# Shaping a minibinder against CheW

The target was CheW from *Lacrimispora indolis*, a chemotaxis protein of the family that couples chemoreceptors to the kinase CheA. The site covered a set of strands, their neighbouring loops and a helix near the C-terminus.

Target sequence: MEERMSSTNELQVLVTGVAGNTFGINIAKIQELAWYQDVQRIPHSNPCIEGTVHLRGEAFTVVDLAKYLDLPASKDPEHDLLIIMGFKQMGMAFHVHQADAISRISWETIEKPDSELYGDKDNIVIGIAKADDRVITLIDLEWIMHEIAAVLSAEAQTSETADNYGNSNRESSFIGQVLCCE

The starting binder had 65 residues in three helices: MSEEERAARLERELRLMPKFQEYWPVYQRARRTGSEELAEEVRKLYADMTPEDKAELEELWRAQN

Co-folded model of the target and the binder:
């Protein structure tokens, strides 16, 4: 609760890329990064929802950030990444095309966002920062998490969802056999 | 976990994940399919790693599993 208030006047962000656009994500709620290949793709009526990923017995809904922002799909999804975010009742993973670095950004240098950048999605833009000759659009993934969680909650009230998460074999037999080679 | 510890962990993941980019997709396909041919390829990729790379791969795997 006190991470931002107890530290310097700086924001630490994960610098990530989607379709050649550079975004910054506050690391406070990021649990870890994962490879996109771990995703179990499941068709969904909401086009931003790609499926699930399972980490340590927990399921995370995978959200296509490019699709959410109306940006082009990845040309090489096999090497794409997931930003794993915690949420009290449902975890989410955000599909991004790359991740570069952790940057420290002074709050006082954050500029007002361009209100026309993402149309009706401008409410997720926190601001614009400049670091190392790059323009970084700071976005609030937590806002997106709440939006998607509401969609999933409404669907749970009206339809049965597929429940194929759980204790997968990826945690024990194949990992031990393949990783250790013997 | 403090914000500095979280940043350090993410920086480790950012550094280590690309180093195993060739290995990881083959490993996951082998795991999903049960293919002995892919498992053998994974063993070859692993065998070509230095001891330092093997230690880093294990640390990355442990952090994510």
């Amino acid at each position: 609760m006190e991470e931002r208030m107890s530290s310097t006047n700086e924001l630490q962000v994960l610098v990530t890329g989607v379709a050649g656009n550079t975004f910054g994500i506050n690391i406070a709620k990021i649990q870890e990064l994962a490879w996109y290949q771990d995703v179990q793709r499941i068709p969904h009526s909401n086009p931003c929802i790609e499926g699930t990923v399972h980490l340590r017995g927990e399921a995370f809904t995978v959200v296509d950030l490019a699709k959410y922002l109306d940006l082009p799909a990845s040309k090489d999804p096999e090497h794409d990444l997931l930003i794993i975010m915690g949420f009290k009742q449902m975890g989410m993973a955000f599909h991004v095309h790359q991740a570069d670095a952790i940057s420290r950004i002074s709050w006082e240098t954050i500029e007002k966002p361009d209100s026309e950048l993402y149309g009706d999605k401008d409410n997720i833009v926190i601001g614009i920062a400049k670091a190392d000759d790059r323009v970084i659009t700071l976005i609030d993934l937590e806002w997106i998490m709440h939006e998607i969680a509401a969609v999933l909650s409404a669907e749970a009230q009206t339809s049965e969802t597929a429940d194929n998460y759980g204790n997968s074999n990826r945690e024990s037999s194949f990992i031990g056999q393949v990783l250790c080679c013997e | 976990m403090s914000e500095e510890e979280r940043a350090a962990r993410l920086e480790r993941e950012l550094r280590l994940m690309p180093k195993f980019q060739e290995y990881w997709p083959v490993y996951q396909r082998a795991r999903r399919t049960g293919s002995e041919e892919l498992a053998e390829e994974v063993r070859k990729l692993y065998a070509d790693m230095t001891p330092e790379d093997k230690a880093e791969l294990e640390e990355l795997w442990r952090a994510q599993n």

All structures and changes in affinity described here were predictions, with no laboratory measurement behind them.

At the start, the binder's first helix ran from target Q12 and I27, across the strand bearing L33 and W35, to the loop holding E78 and H79. Its other helices reached target I175, V178 and L179. Each candidate was made from the incumbent, the best design up to that point, and compared with it. Mutations always refer to binder residues.

## The strand face and the C-terminal patch

The first candidate combined E11M with Y46F, and predicted affinity decreased. Binder E11 had rested against target I102, whereas the methionine met target L33, A34 and W35 in a different binding pose. Binder Y46 had touched target L179, but phenylalanine, which lacks the hydroxyl, found no stable partner. Either mutation could have driven the rearrangement, and neither was kept.

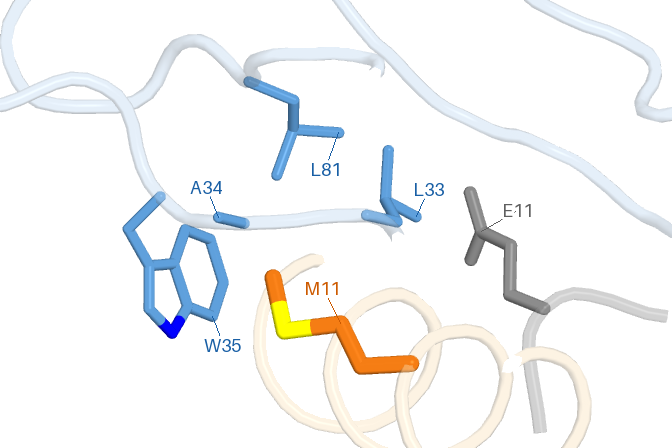
E11M near target L33, A34, W35 and L81, with the old binder overlaid on the new pose, the old side chain gray, the new one orange and target residues blue. Here and below, any dashes link polar atoms that lie close in one sampled model; a bond that most other predictions lack is treated as absent in the text.

R6F with W24L brought a predicted loss. Binder R6 had hydrogen-bonded to the backbone of target I27, A28 and I30. Phenylalanine lay against target I27, I30 and Q31, but its ring could not supply those bonds. The smaller leucine at binder position 24 still reached target W35. The pose shifted, and binder L10 lost touch with target I30 and E32. The missing hydrogen bonds were a plausible cause, though not an isolated one.

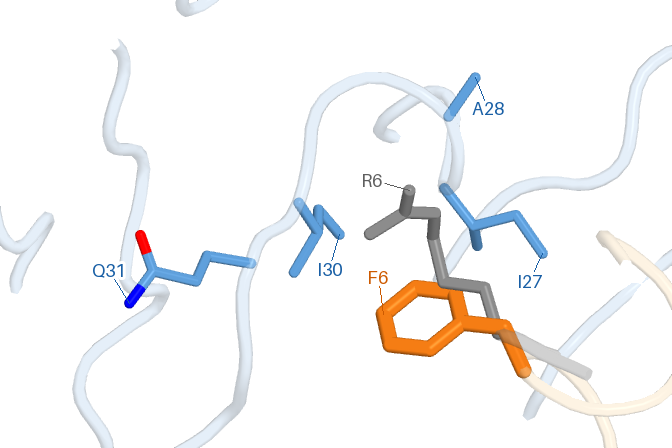
R6F beside target I27, A28, I30 and Q31.

V42A and A63E left predicted affinity essentially unchanged. Shortening the valine removed its contact with target V178, but binder Y46 picked up that residue and binder A39 met target F174, perhaps in compensation. Binder position 63 had no lasting contact before or after. The starting design remained the incumbent.

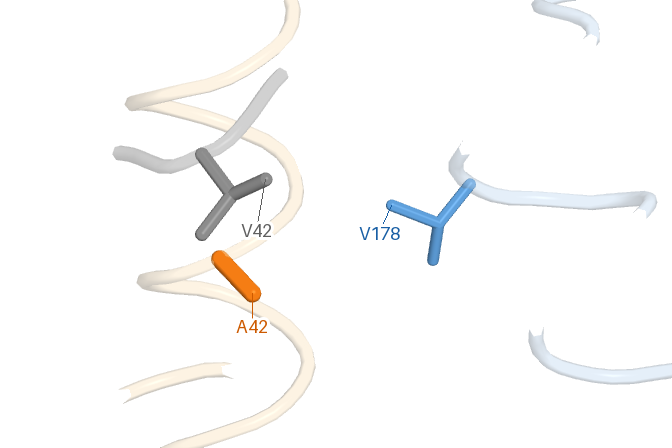
V42A beside target V178.

With R43Y and Y46M, predicted affinity decreased. Binder R43 and Y46 had leaned on target C181 and L179, respectively, and neither replacement held a contact. As the pose shifted, binder R6 also lost its hydrogen bond to the backbone of target A28, suggesting that changes in the second helix could unsettle the first.

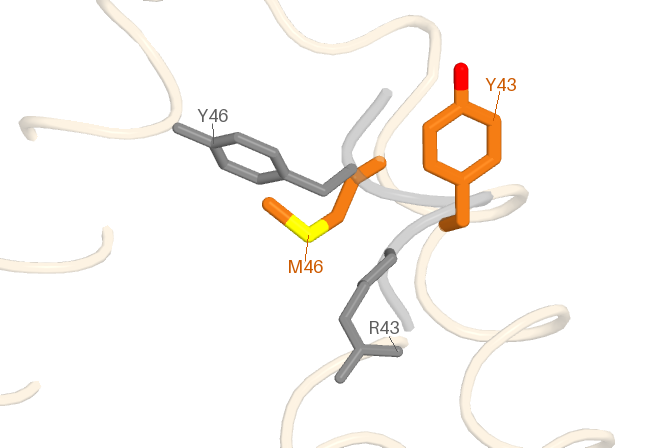
R43Y and Y46M, with the old binder overlaid on the new pose.

## Along the strands around target L33, W35 and I102

Pairing M17T with W24P produced a large predicted loss. Binder M17 had stretched across target L33, A34 and W35, and binder W24 had also met that tryptophan. The mutant could not be placed reliably on the target. Threonine is short and branched, while proline lacks the backbone NH that a helix uses for hydrogen bonding, so both packing and helix geometry may have suffered.

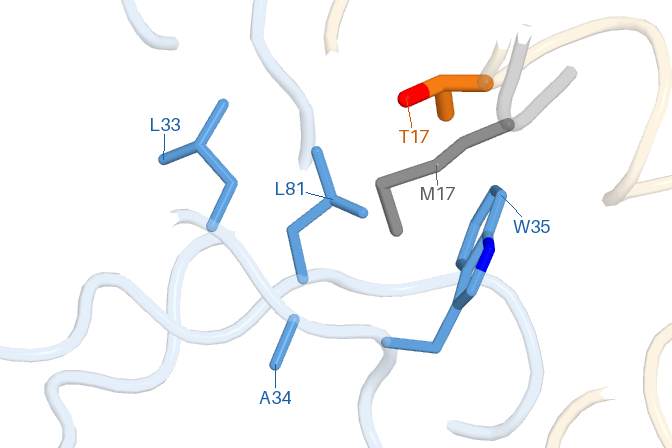
M17T with target L33, A34, W35 and L81.

L10E and E13L came next, and predicted affinity decreased sharply. Binder L10 had sat among target I27, I30, E32, L33 and I102. Binder E13 had hydrogen-bonded to the backbone of target L33, despite lying near the like charge of target E32. No dependable pose emerged. Any relief from repulsion was probably outweighed by losing that bond or by putting a charge in a largely hydrophobic pocket.

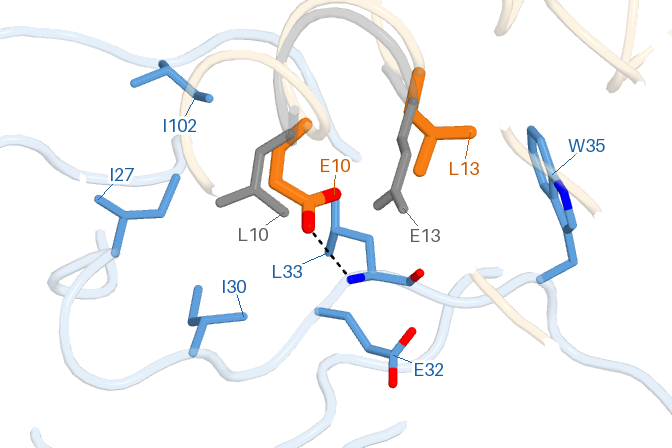
L10E and E13L among target I27, I30, E32, L33, W35 and I102.

The candidate carrying E11L and A30S showed a predicted loss. Leucine touched target I102 as the glutamate had, and binder position 30 stayed off the interface, so the local contacts did not explain the result. Elsewhere, binder Q64 gained target W35, while binder R6 lost its bond to target A28 and binder V42 left target V178.

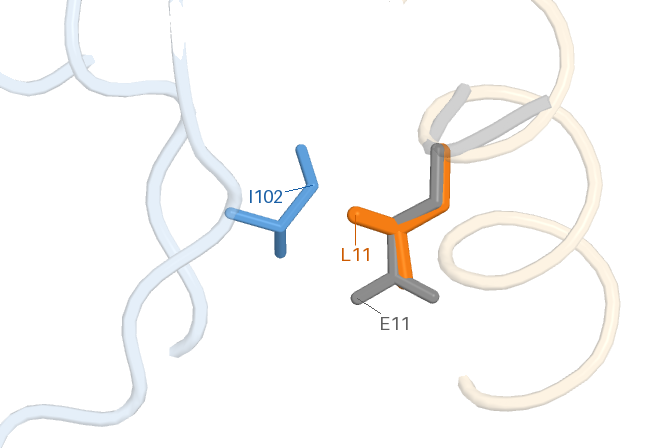
E11L next to target I102.

E11A together with W61E made little difference to predicted affinity. Alanine only grazed target I102, and the new glutamate gave up the tryptophan's contact with target I175. Neither original side chain seemed essential here, although new contacts, including a backbone hydrogen bond from binder A63 to target R56, may have compensated. The incumbent stayed as it was.

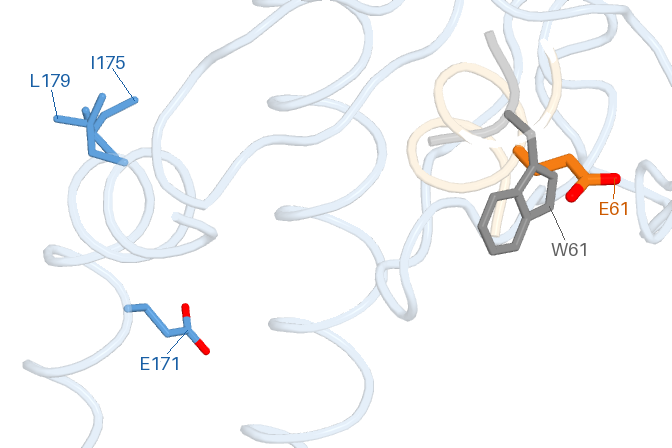
W61E with target E171, I175 and L179.

E4Q and L10Y led to a large predicted loss. Binder E4 had formed a hydrogen bond with target Q12 and a salt bridge with target R104, and neutral glutamine could not preserve the ion pair. Tyrosine may also have been too bulky and polar for the pocket that held binder L10. With the mutant's placement uncertain, both explanations remained inferences.

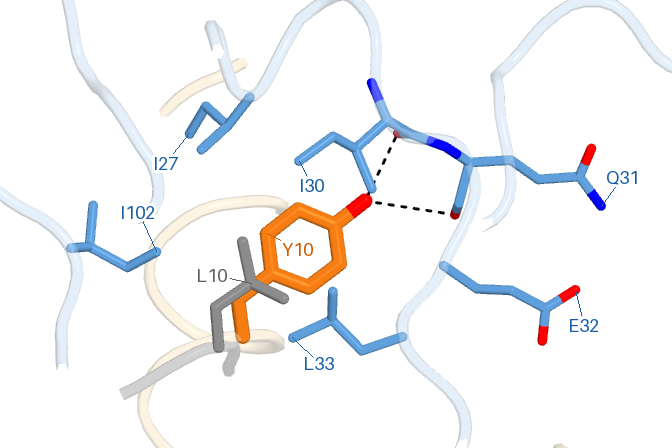
L10Y among target I27, I30, Q31, E32, L33 and I102.

When P18Y was combined with W24F, predicted affinity increased. Binder P18 had made no lasting contact, whereas tyrosine lay against target A99 and hydrogen-bonded to its backbone. Removing a proline may also have steadied the helix. Phenylalanine kept an aromatic ring against target W35, and binder M17 gained target L81, although binder R6 lost its bonds to target I27 and A28. The tyrosine's new contacts offered an attractive explanation, but neither mutation was tested alone. Both passed into the new incumbent.

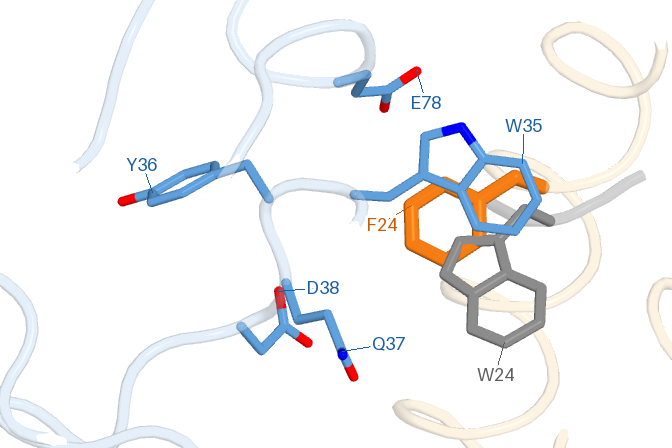
W24F beside target W35, Y36, Q37, D38 and E78.

## The flanks of the site and the surroundings of target W35

Adding F20L and Q28R to this incumbent decreased predicted affinity. Binder F20 had lacked a stable target contact, and leucine only brushed target W35. Arginine kept the glutamine's contact with target Q37 and added a hydrogen bond to the backbone of target Y36, while binder E13 stopped packing against target L33. These contacts gave no clear explanation; the phenylalanine might have supported the binder's own fold.

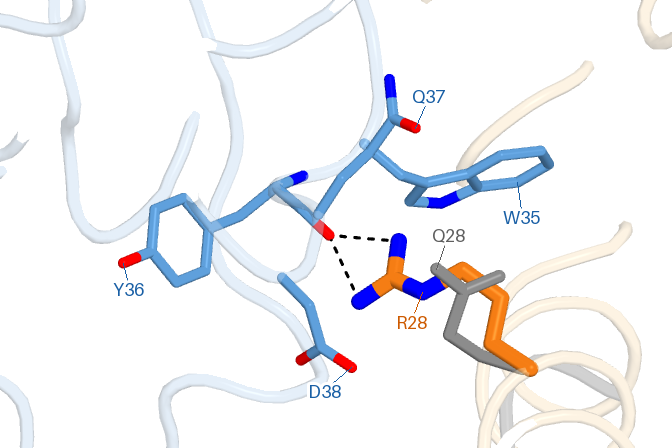
Q28R near target W35, Y36, Q37 and D38.

E3R and L60R gave a predicted loss. Binder E3 had touched target Q12 and I27, and arginine retained only Q12. At binder position 60, a glancing contact with target W35 became firmer packing, joined by a hydrogen bond to the backbone of target L33. One possible cost was placing a positive charge near the start of a helix, where acidic residues are generally more stabilizing.

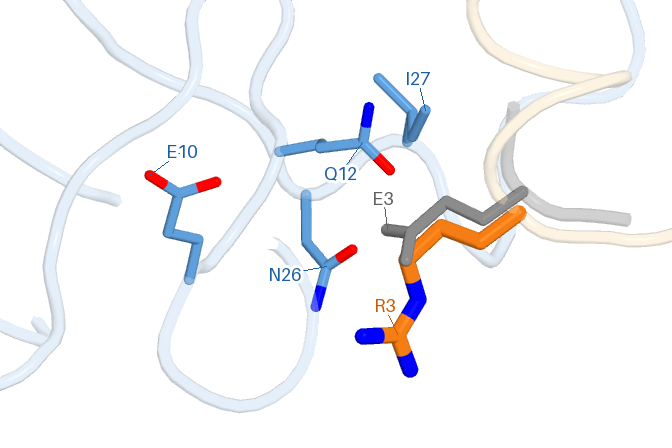
E3R with target E10, Q12, N26 and I27.

For M17T with R29S, the predicted loss was large. Methionine had covered target L33, A34, W35 and L81, but threonine merely skimmed target I27 in a different pose. Serine gave up binder R29's salt bridge to target E78. Both candidates containing M17T thus fared very poorly, which pointed to a need for methionine's hydrophobic reach, although each carried a second mutation.

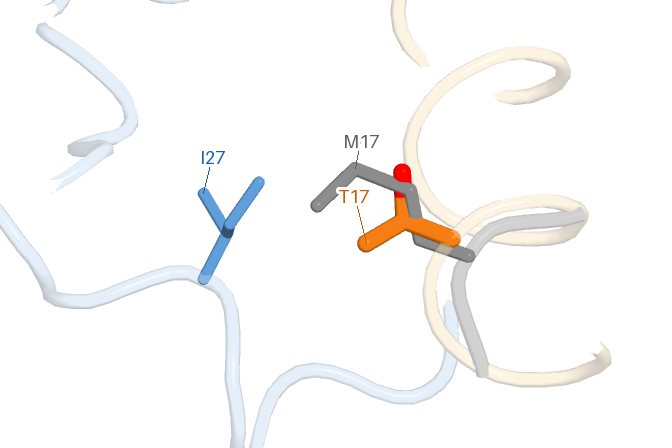
M17T and target I27, with the old binder overlaid on the new pose.

Y23W and P25R yielded a predicted gain. Binder Y23 had scarcely reached target L179, whereas the larger tryptophan settled against target I175 and V178, a hydrophobic surface suited to its broad ring. Arginine kept the proline's contact with target H79 and extended to the acidic target E78, which also formed a salt bridge with binder R32. Better packing, complementary charge and a more regular helix may all have contributed. Both mutations were carried forward.

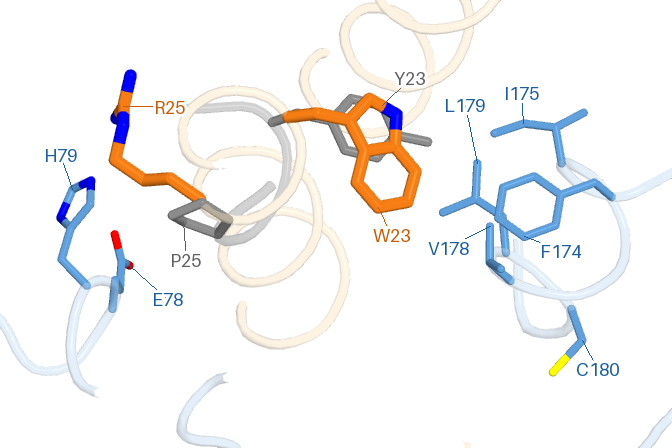
P25R and Y23W with target E78, H79, F174, I175, V178, L179 and C180.

F24N and R32Y decreased predicted affinity steeply. Binder F24 had rested on target W35 and Q37, and binder R32 had paired with target E78; neither replacement kept a stable contact. Binder R25 also left target E78, and binder Q28 lost its bond to target Y36. Losing the aromatic packing, the salt bridge or both probably loosened this end of the helix, and the incumbent was retained.

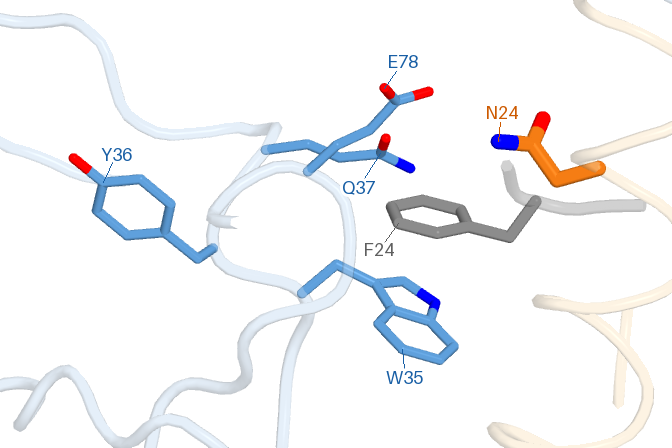
F24N beside target W35, Y36, Q37 and E78.

## The whole interface

The best design overall carried P18Y, Y23W, W24F and P25R. It showed a large predicted gain over the start, and its interface was modelled with confidence.

Final sequence: MSEEERAARLERELRLMYKFQEWFRVYQRARRTGSEELAEEVRKLYADMTPEDKAELEELWRAQN

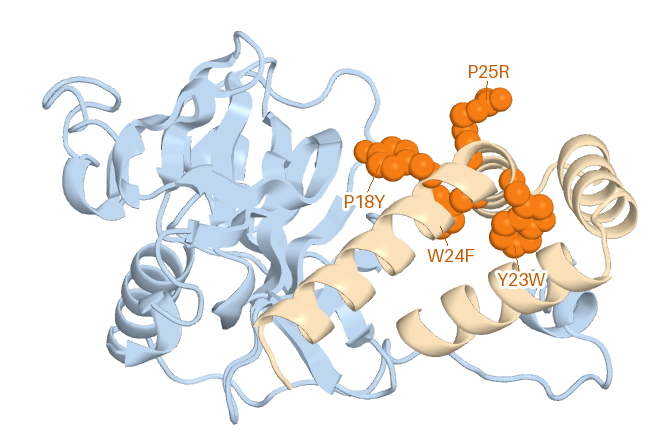
The final complex, with the target pale blue, the binder pale orange and side chains that differ from the start as orange spheres.

The predictions favored a first helix with hydrophobic side chains fitted to the target's strands: binder L10 among target I27, I30 and I102, binder M17 across target L33 to W35 and L81, and an aromatic residue at binder position 24 against target W35. Binder L14 also lay on this face but was never varied. Binder Y18 and W23 extended the interface to target A99 and the C-terminal helix. Around these, the favored designs kept hydrogen bonds from binder R6 and E13 to the target backbone, and arginines at binder positions 25, 29 and 32 near target E78.

Because mutations came in pairs, these preferences remained inferences. The predictions argued against a charged or bulky residue at binder position 10, a short one at 17, proline or a small polar residue at 24, and replacing binder Y46. They favored an unbroken helix with snug nonpolar packing along the strands and positive charge facing the target's acidic loop.